Interviewer: The target is a GntR family transcriptional regulator from Pseudomonadota, possibly just one domain of it.

Target sequence: MPEMLLSQRSRICYTFSMTTESHLLRAKGTALHQQIFLVLRDGIIQGLYAPGTALPKEEALVKLFGVARATVRRALADLEAEGLVQRRHGSGTFVRANLSTGANIASLSFVDELRQNAQTTDVQVITVETVAPPPWVSAVMQIPREDLAVRAVRMRLLGKTPAMLTEAWVRRDAAVGVTAATLKKHAMYKIVMAHGVEFGRVVQEISAESADPYKAGLLHCELSTALIRLTRLMHDKGGRPVMHVTAHMLPQHSRILMEIPGDAIDTLSAGHIVHDPLLAETAEPRTKRQQASKKH

Starting minibinder: MDLEKVDIAYEMVEEFIENPKDSPRFRHLMKKYVKMLRRMGVTKEELEEVEKRLKDPYDKLVLHEAIKEVFPN

Designer: Every structure and binding outcome here is a prediction from modeled complexes of target and binder, not a measurement.

Interviewer: What is the expected binding outcome of K5A with I8T?

Designer: Probably greatly diminished binding. The binder's Lys5 and Ile8, both in helix 1, lie against the target's Lys63 and Leu64, and Ile8 also reaches Ala60. Alanine is short and threonine more polar, so this largely nonpolar patch may lose its cover, though the variant cannot be placed reliably. The starting binder remains the parent sequence, which changes only when a design beats it.

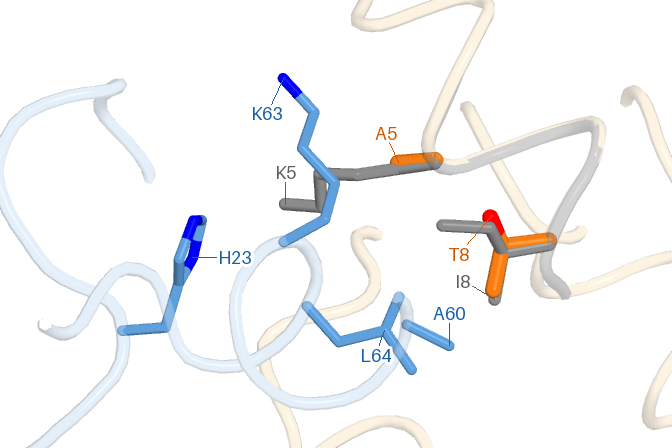
K5A and I8T laid onto the earlier pose near target Ala60, Lys63 and Leu64, with old side chains gray, new ones orange and target residues blue. Dashes in these pictures mark polar contacts in a single prediction; a bond that most other predictions lack is treated as absent in the text.

Interviewer: Tell me whether Y33H with G41S improves affinity.

Designer: No, predicted affinity drops sharply, and the binder's position becomes uncertain. Its Tyr33, in helix 2, rests on the target's Leu48, while its loop residue Gly41 grazes the target's Leu64. Histidine offers a leucine less hydrophobic surface, and serine may restrict a turn that glycine allows. Either could be responsible.

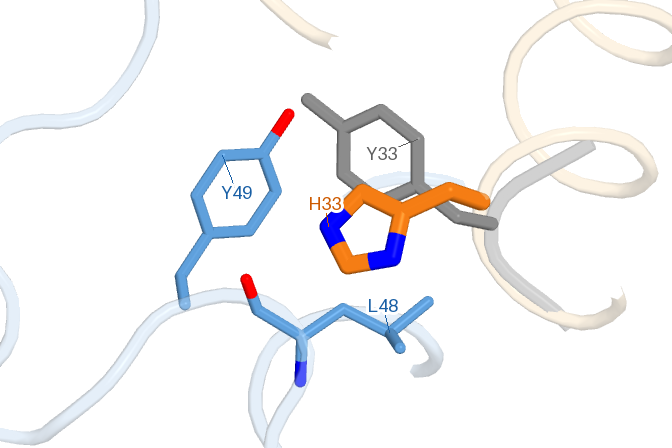
Y33H laid onto the earlier pose beside target Leu48 and Tyr49.

Interviewer: Before I order H28Y, K31V and K32L together, do they hurt binding?

Designer: No, they are predicted to help. All sit in helix 2, but only position 32 steadily touches the target, meeting its Gln46 and Leu48 both before and after. Leucine plausibly suits that spot because it keeps nonpolar contact without bringing a charge. The pose also shifts, and no substitution is tested alone, so the credit is shared. This design becomes the parent sequence.

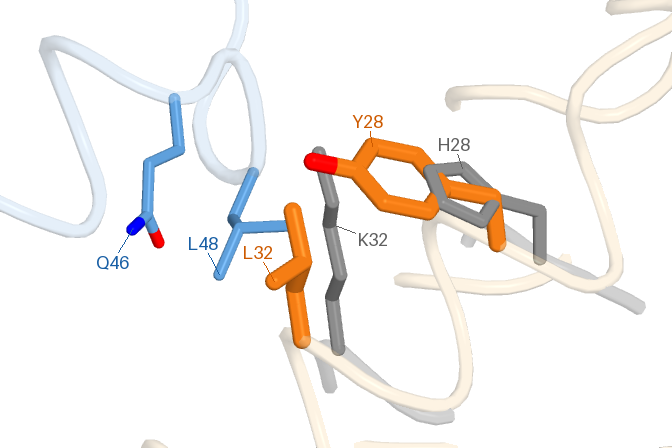
K32L and H28Y with target Gln46 and Leu48.

Interviewer: Would I regret ordering E15D with R39Q?

Designer: Probably; modeled binding gets worse. The binder's Arg39, in helix 2, lies against the target's Val39 and forms a salt bridge with its Asp42. Neutral glutamine keeps the valine contact but loses the bridge, a likely cost. In helix 1, the shorter Asp15 also gives up Glu15's faint contact with target Ala54, and the pose moves.

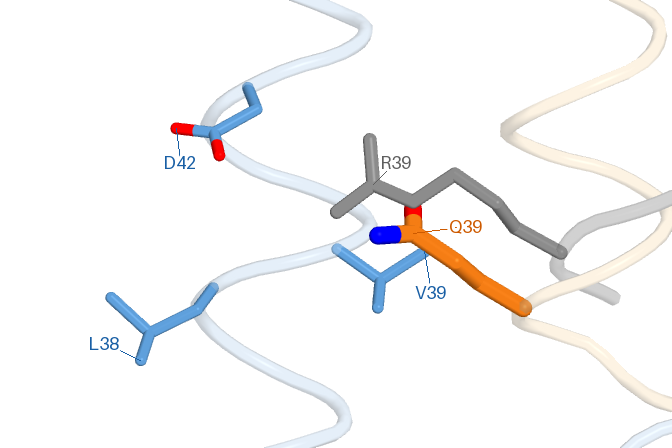
R39Q with target Leu38, Val39 and Asp42.

Interviewer: Imagine a binder differing from the parent sequence only by E4M, F16Y and L29V. How would its affinity compare?

Designer: Much lower, by prediction, with no dependable placement. The binder's Glu4 forms a salt bridge with the target's Lys63, which methionine cannot do. Its Leu29 leans on target Leu48, and its Phe16 brushes the same residue. Valine is shorter and less comfortable in a helix, while tyrosine adds a hydroxyl to accommodate, so each substitution is suspect.

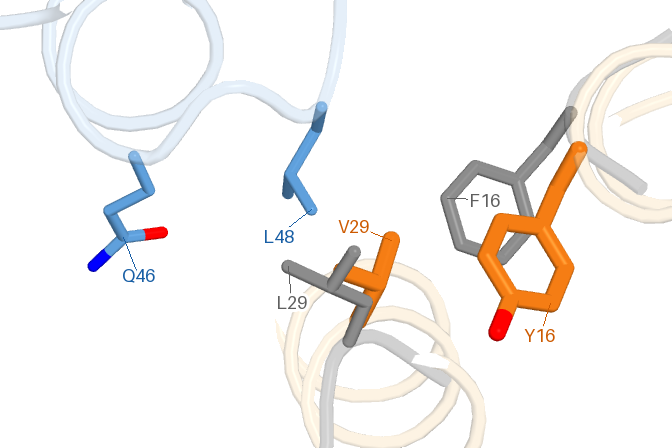
L29V and F16Y laid onto the earlier pose near target Gln46 and Leu48.

Interviewer: Up, down or flat: how do E15Q, D22K and R38K affect binding?

Designer: Down, in the prediction. The binder's position 15 still just grazes target Ala54, and its positions 22, in a loop, and 38, in helix 2, have no lasting target contact either way. The binder becomes more positive and its pose shifts, but the contacts don't explain the decline.

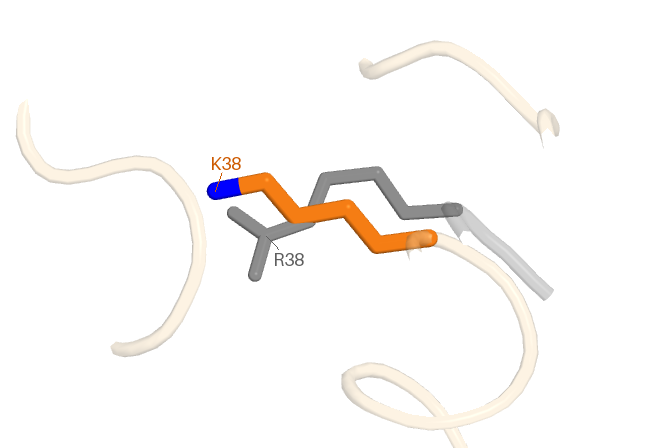
R38K, with no target residue close enough to be drawn.

Interviewer: What is the expected outcome of L3M with D59N?

Designer: Probably improved binding. Neither position 3 in the binder's helix 1 nor position 59 in its helix 4 holds a contact with the target, before or after. A negative charge disappears and the pose adjusts, but any benefit seems indirect. Both substitutions join the parent sequence.

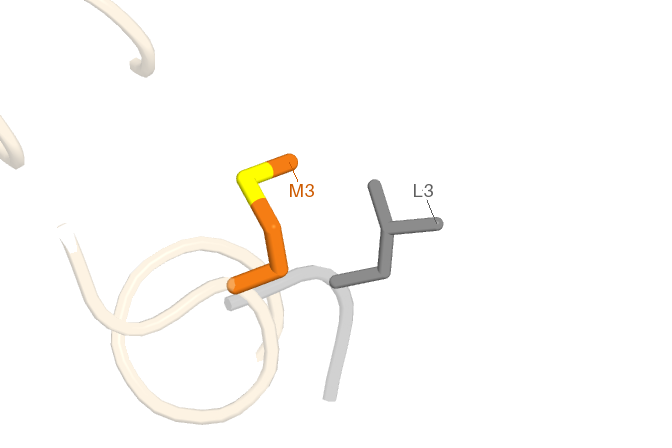
L3M, with no target residue near enough to be shown.

Interviewer: Do E4Y, K5N and M36I improve affinity?

Designer: No, computed affinity falls steeply, and the model finds no convincing arrangement. Tyrosine cannot replace the binder's Glu4 in its salt bridge to target Lys63, and asparagine has less reach than Lys5 toward target Lys63 and Leu64. In helix 2, the binder's flexible Met36 fits against target Leu48 and Tyr49, where branched isoleucine may sit poorly. Both binding helices are altered at once.

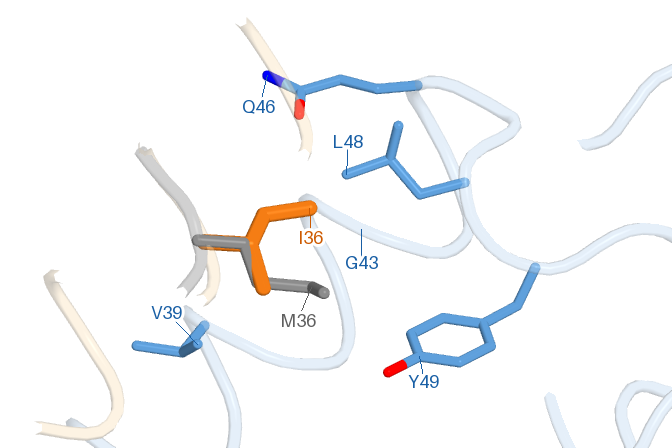
M36I laid onto the earlier pose near target Gln46, Leu48 and Tyr49.

Interviewer: Before E18K, P20Q and L29K go on the order sheet, do they hurt binding?

Designer: No, the prediction is that they help. Pro20, in the binder's helix 1, has no stable target contact, whereas Gln20 hydrogen bonds to the backbone of the target's loop residue Gly47. In this parent sequence Leu29 only skims target Gln46 and Leu48; Lys29 settles against Leu48, presumably using its long hydrocarbon stem. Position 18 stays out of contact, and the pose shifts. The new contacts may both contribute, and all three substitutions enter the parent sequence.

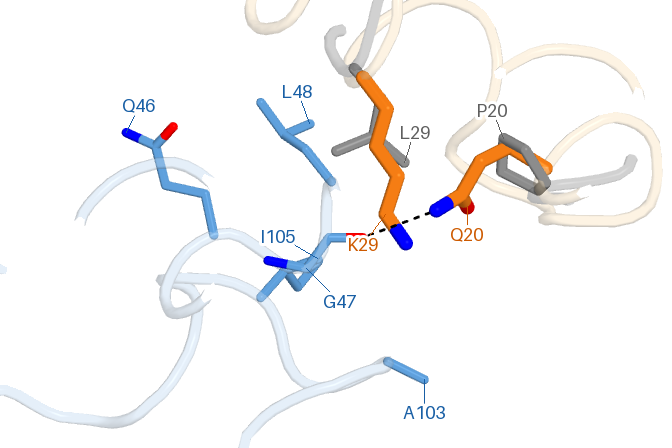
L29K and P20Q with target Gln46, Gly47 and Leu48.

Interviewer: Is the combination of I8W, Q20V and M36I something I'd regret?

Designer: Probably; predicted binding gets far worse, and the pose is unresolved. Valine's side chain cannot make the hydrogen bond from the binder's Gln20 to target Gly47. Tryptophan may be too bulky for Ile8's place against target Ala60, Lys63 and Leu64. M36I again alters the contact with target Leu48 and Tyr49, but its own effect remains unseparated.

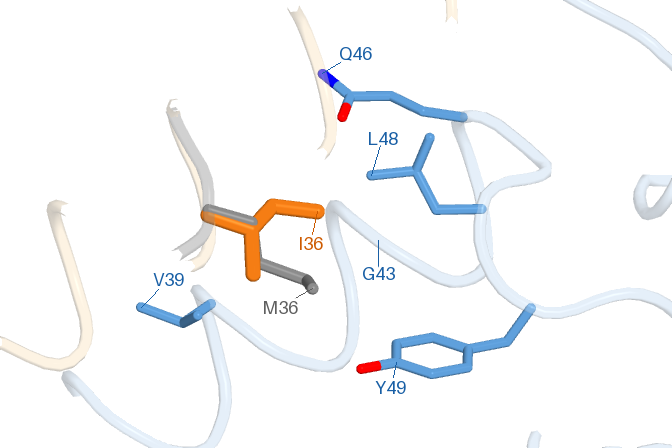
M36I overlaid on the earlier pose, with target Val39, Leu48 and Tyr49.

Interviewer: Suppose the only differences are F16L and M40Q. How does affinity compare?

Designer: It is expected to be much lower, with no trustworthy pose. The binder's Met40, in helix 2, nestles among target Val39, Leu64 and Phe65, and its backbone hydrogen bonds to that of Phe65. Glutamine is similar in length but would put a polar amide in this greasy pocket. Phe16 has only marginal contact with target Leu48, though shrinking it could disturb the binder's own core.

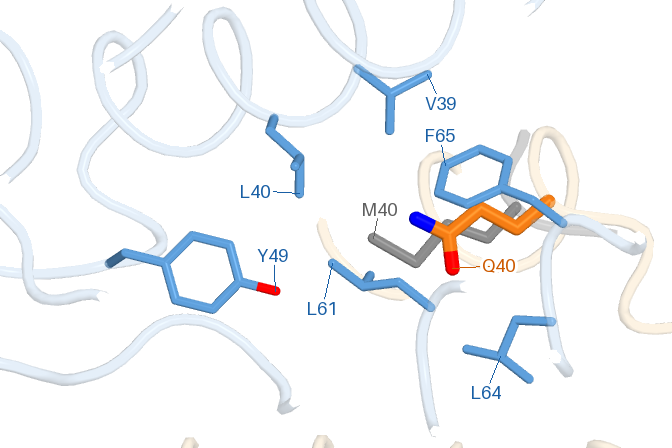
M40Q laid onto the earlier pose among target Val39, Leu64 and Phe65.

Interviewer: Up, down or flat for E4D, K5F and N19R?

Designer: Far down, as modeled. The pose shifts, and although the binder's Asp4 keeps a negative charge, it loses target Lys63 altogether. The salt bridge from the binder's unchanged Asp2 to that lysine goes too. Phe5 retains target Lys63 but not Leu64. Arg19 gains a contact with target Thr53, apparently too little to compensate.

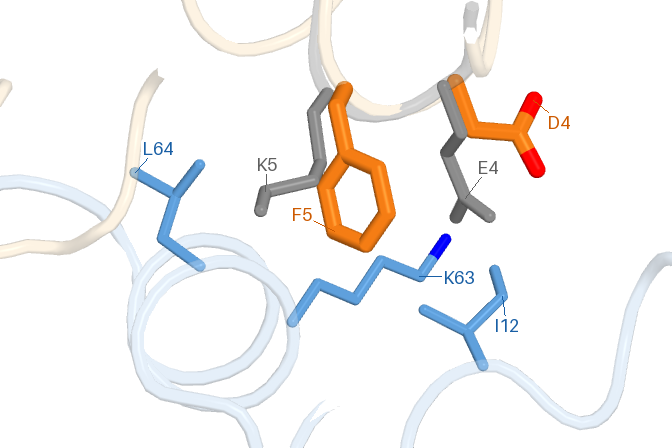
K5F and E4D near target Lys63 and Leu64, with the old binder laid onto the new pose.

Interviewer: What binding outcome do you expect from N19I, M40R and V42I?

Designer: Probably severely diminished binding, and the complex cannot be modeled with confidence. Arginine would bring a charge into the nonpolar pocket that the binder's Met40 fills. Its loop residue Val42 lies against target Leu64, where isoleucine might crowd, while its Asn19 has no regular target contact. I suspect M40R most, but that is an inference.

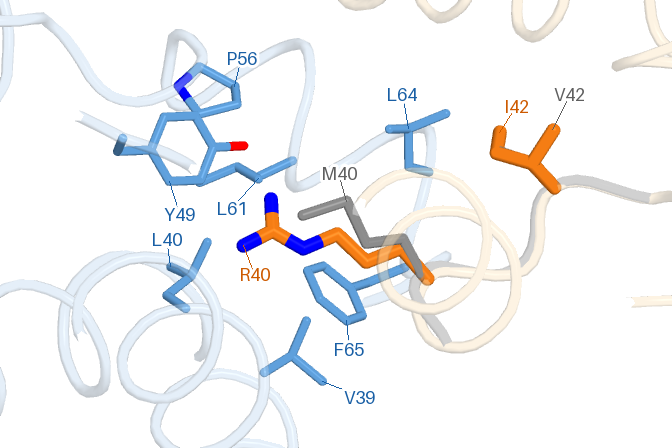
M40R and V42I laid onto the earlier pose near target Val39, Leu64 and Phe65.

Interviewer: Tell me whether D2N, E4P and G41A raise affinity.

Designer: No, predicted affinity drops. The binder's Asn2 and Pro4 give up the salt bridges to target Lys63, and its Lys5 also leaves that residue as the pose moves. Ala41 keeps a light touch on target Leu64 and adds one on Leu25. Losing the charge pairing is the likeliest cost.

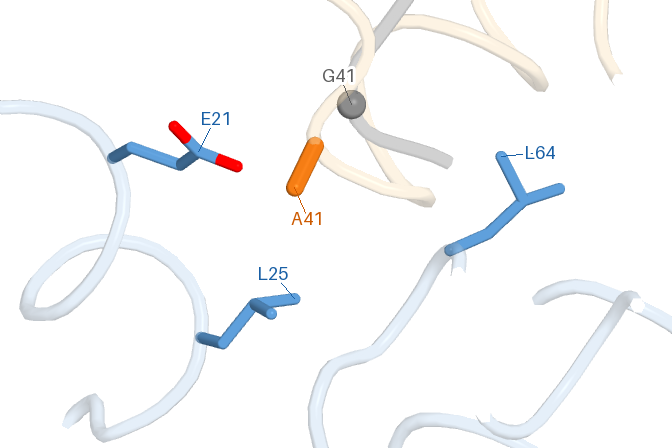
G41A with target Glu21, Leu25 and Leu64.

Interviewer: Before I order E4Q, L32R and Y33T, do they hurt binding?

Designer: Yes, modeled binding suffers badly, leaving no reliable pose. Glutamine removes the charge that pairs the binder's Glu4 with target Lys63. Arginine puts a charge back at position 32, beside target Gln46 and Leu48, and threonine removes the ring that the binder's Tyr33 lays on Leu48. The damage could come from either helix.

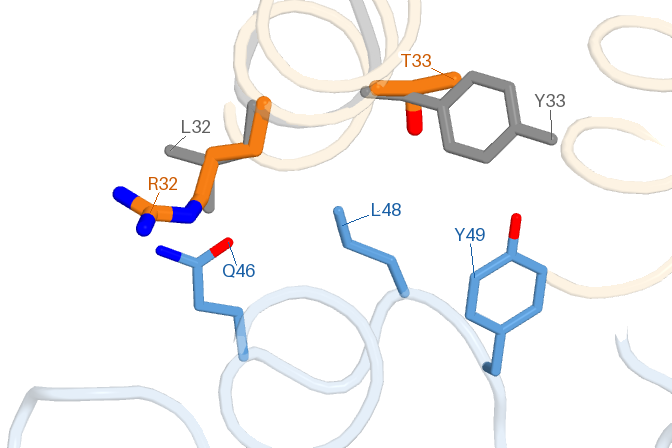
L32R and Y33T laid onto the earlier pose near target Gln46, Leu48 and Tyr49.

Interviewer: Would I regret D2H, I8L and M40I?

Designer: Probably; computed binding is much worse, and the placement is doubtful. Histidine removes the negative charge that the binder's Asp2 offers target Lys63. The other substitutions stay hydrophobic but change the branching at Ile8 and Met40, both of which meet target Leu64. Shape may therefore matter as well as hydrophobicity.

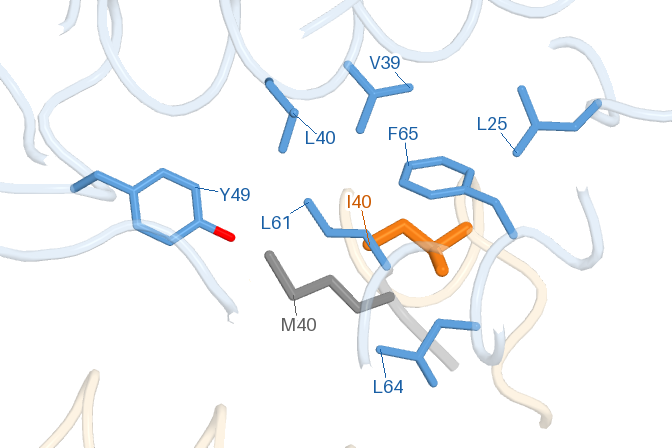
M40I with target Val39, Leu64 and Phe65.

Interviewer: Imagine changing the parent sequence only by E4N, K5I and L32F. How would affinity compare?

Designer: Far lower, according to the prediction. In a shifted pose, the binder's Asn4 only brushes target Lys63, without a salt bridge. Ile5 preserves the contacts with target Lys63 and Leu64, while Phe32 keeps target Leu48 but loses Gln46. Extra hydrophobic surface does not seem to make up for those losses.

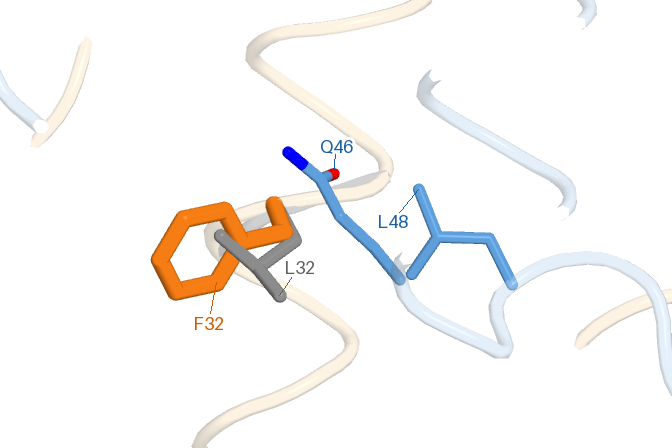
L32F near target Gln46 and Leu48, with the old binder laid onto the new pose.

Interviewer: Which design comes out best overall?

Designer: The one carrying L3M, E18K, P20Q, H28Y, L29K, K31V, K32L and D59N. It is predicted to bind far better than the start, with a confidently modeled interface.

Final sequence: MDMEKVDIAYEMVEEFIKNQKDSPRFRYKMVLYVKMLRRMGVTKEELEEVEKRLKDPYNKLVLHEAIKEVFPN

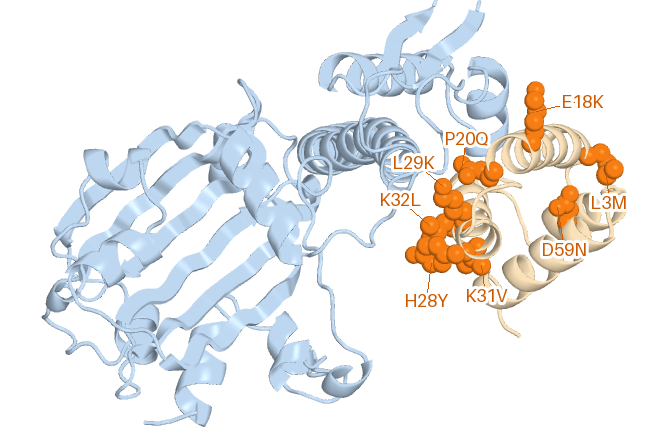
The final complex, with the target pale blue, the binder pale orange and side chains that differ from the start as orange spheres.

Interviewer: What does this target want from a binder?

Designer: The predictions favor nonpolar cover for two patches, though substitutions always come in groups, so individual preferences are inferred. Around target Leu64, they favor the binder's Ile8, Met12, Val42 and the stem of Lys5, with flexible Met40 also reaching target Val39 and Phe65. Around target Leu48, they favor Leu32, aromatic Tyr33, Met36 and the long stem of Lys29.

Polar partners complete the interface: acidic Asp2 and Glu4 for target Lys63, basic Arg39 for target Asp42, and Gln20 as a hydrogen bond donor to the backbone of target Gly47. The predictions argue against removing those charges, shortening Glu4, putting polar or charged groups at position 40, or reshaping the side chains at 8, 33, 36 and 40, even with another hydrophobic residue.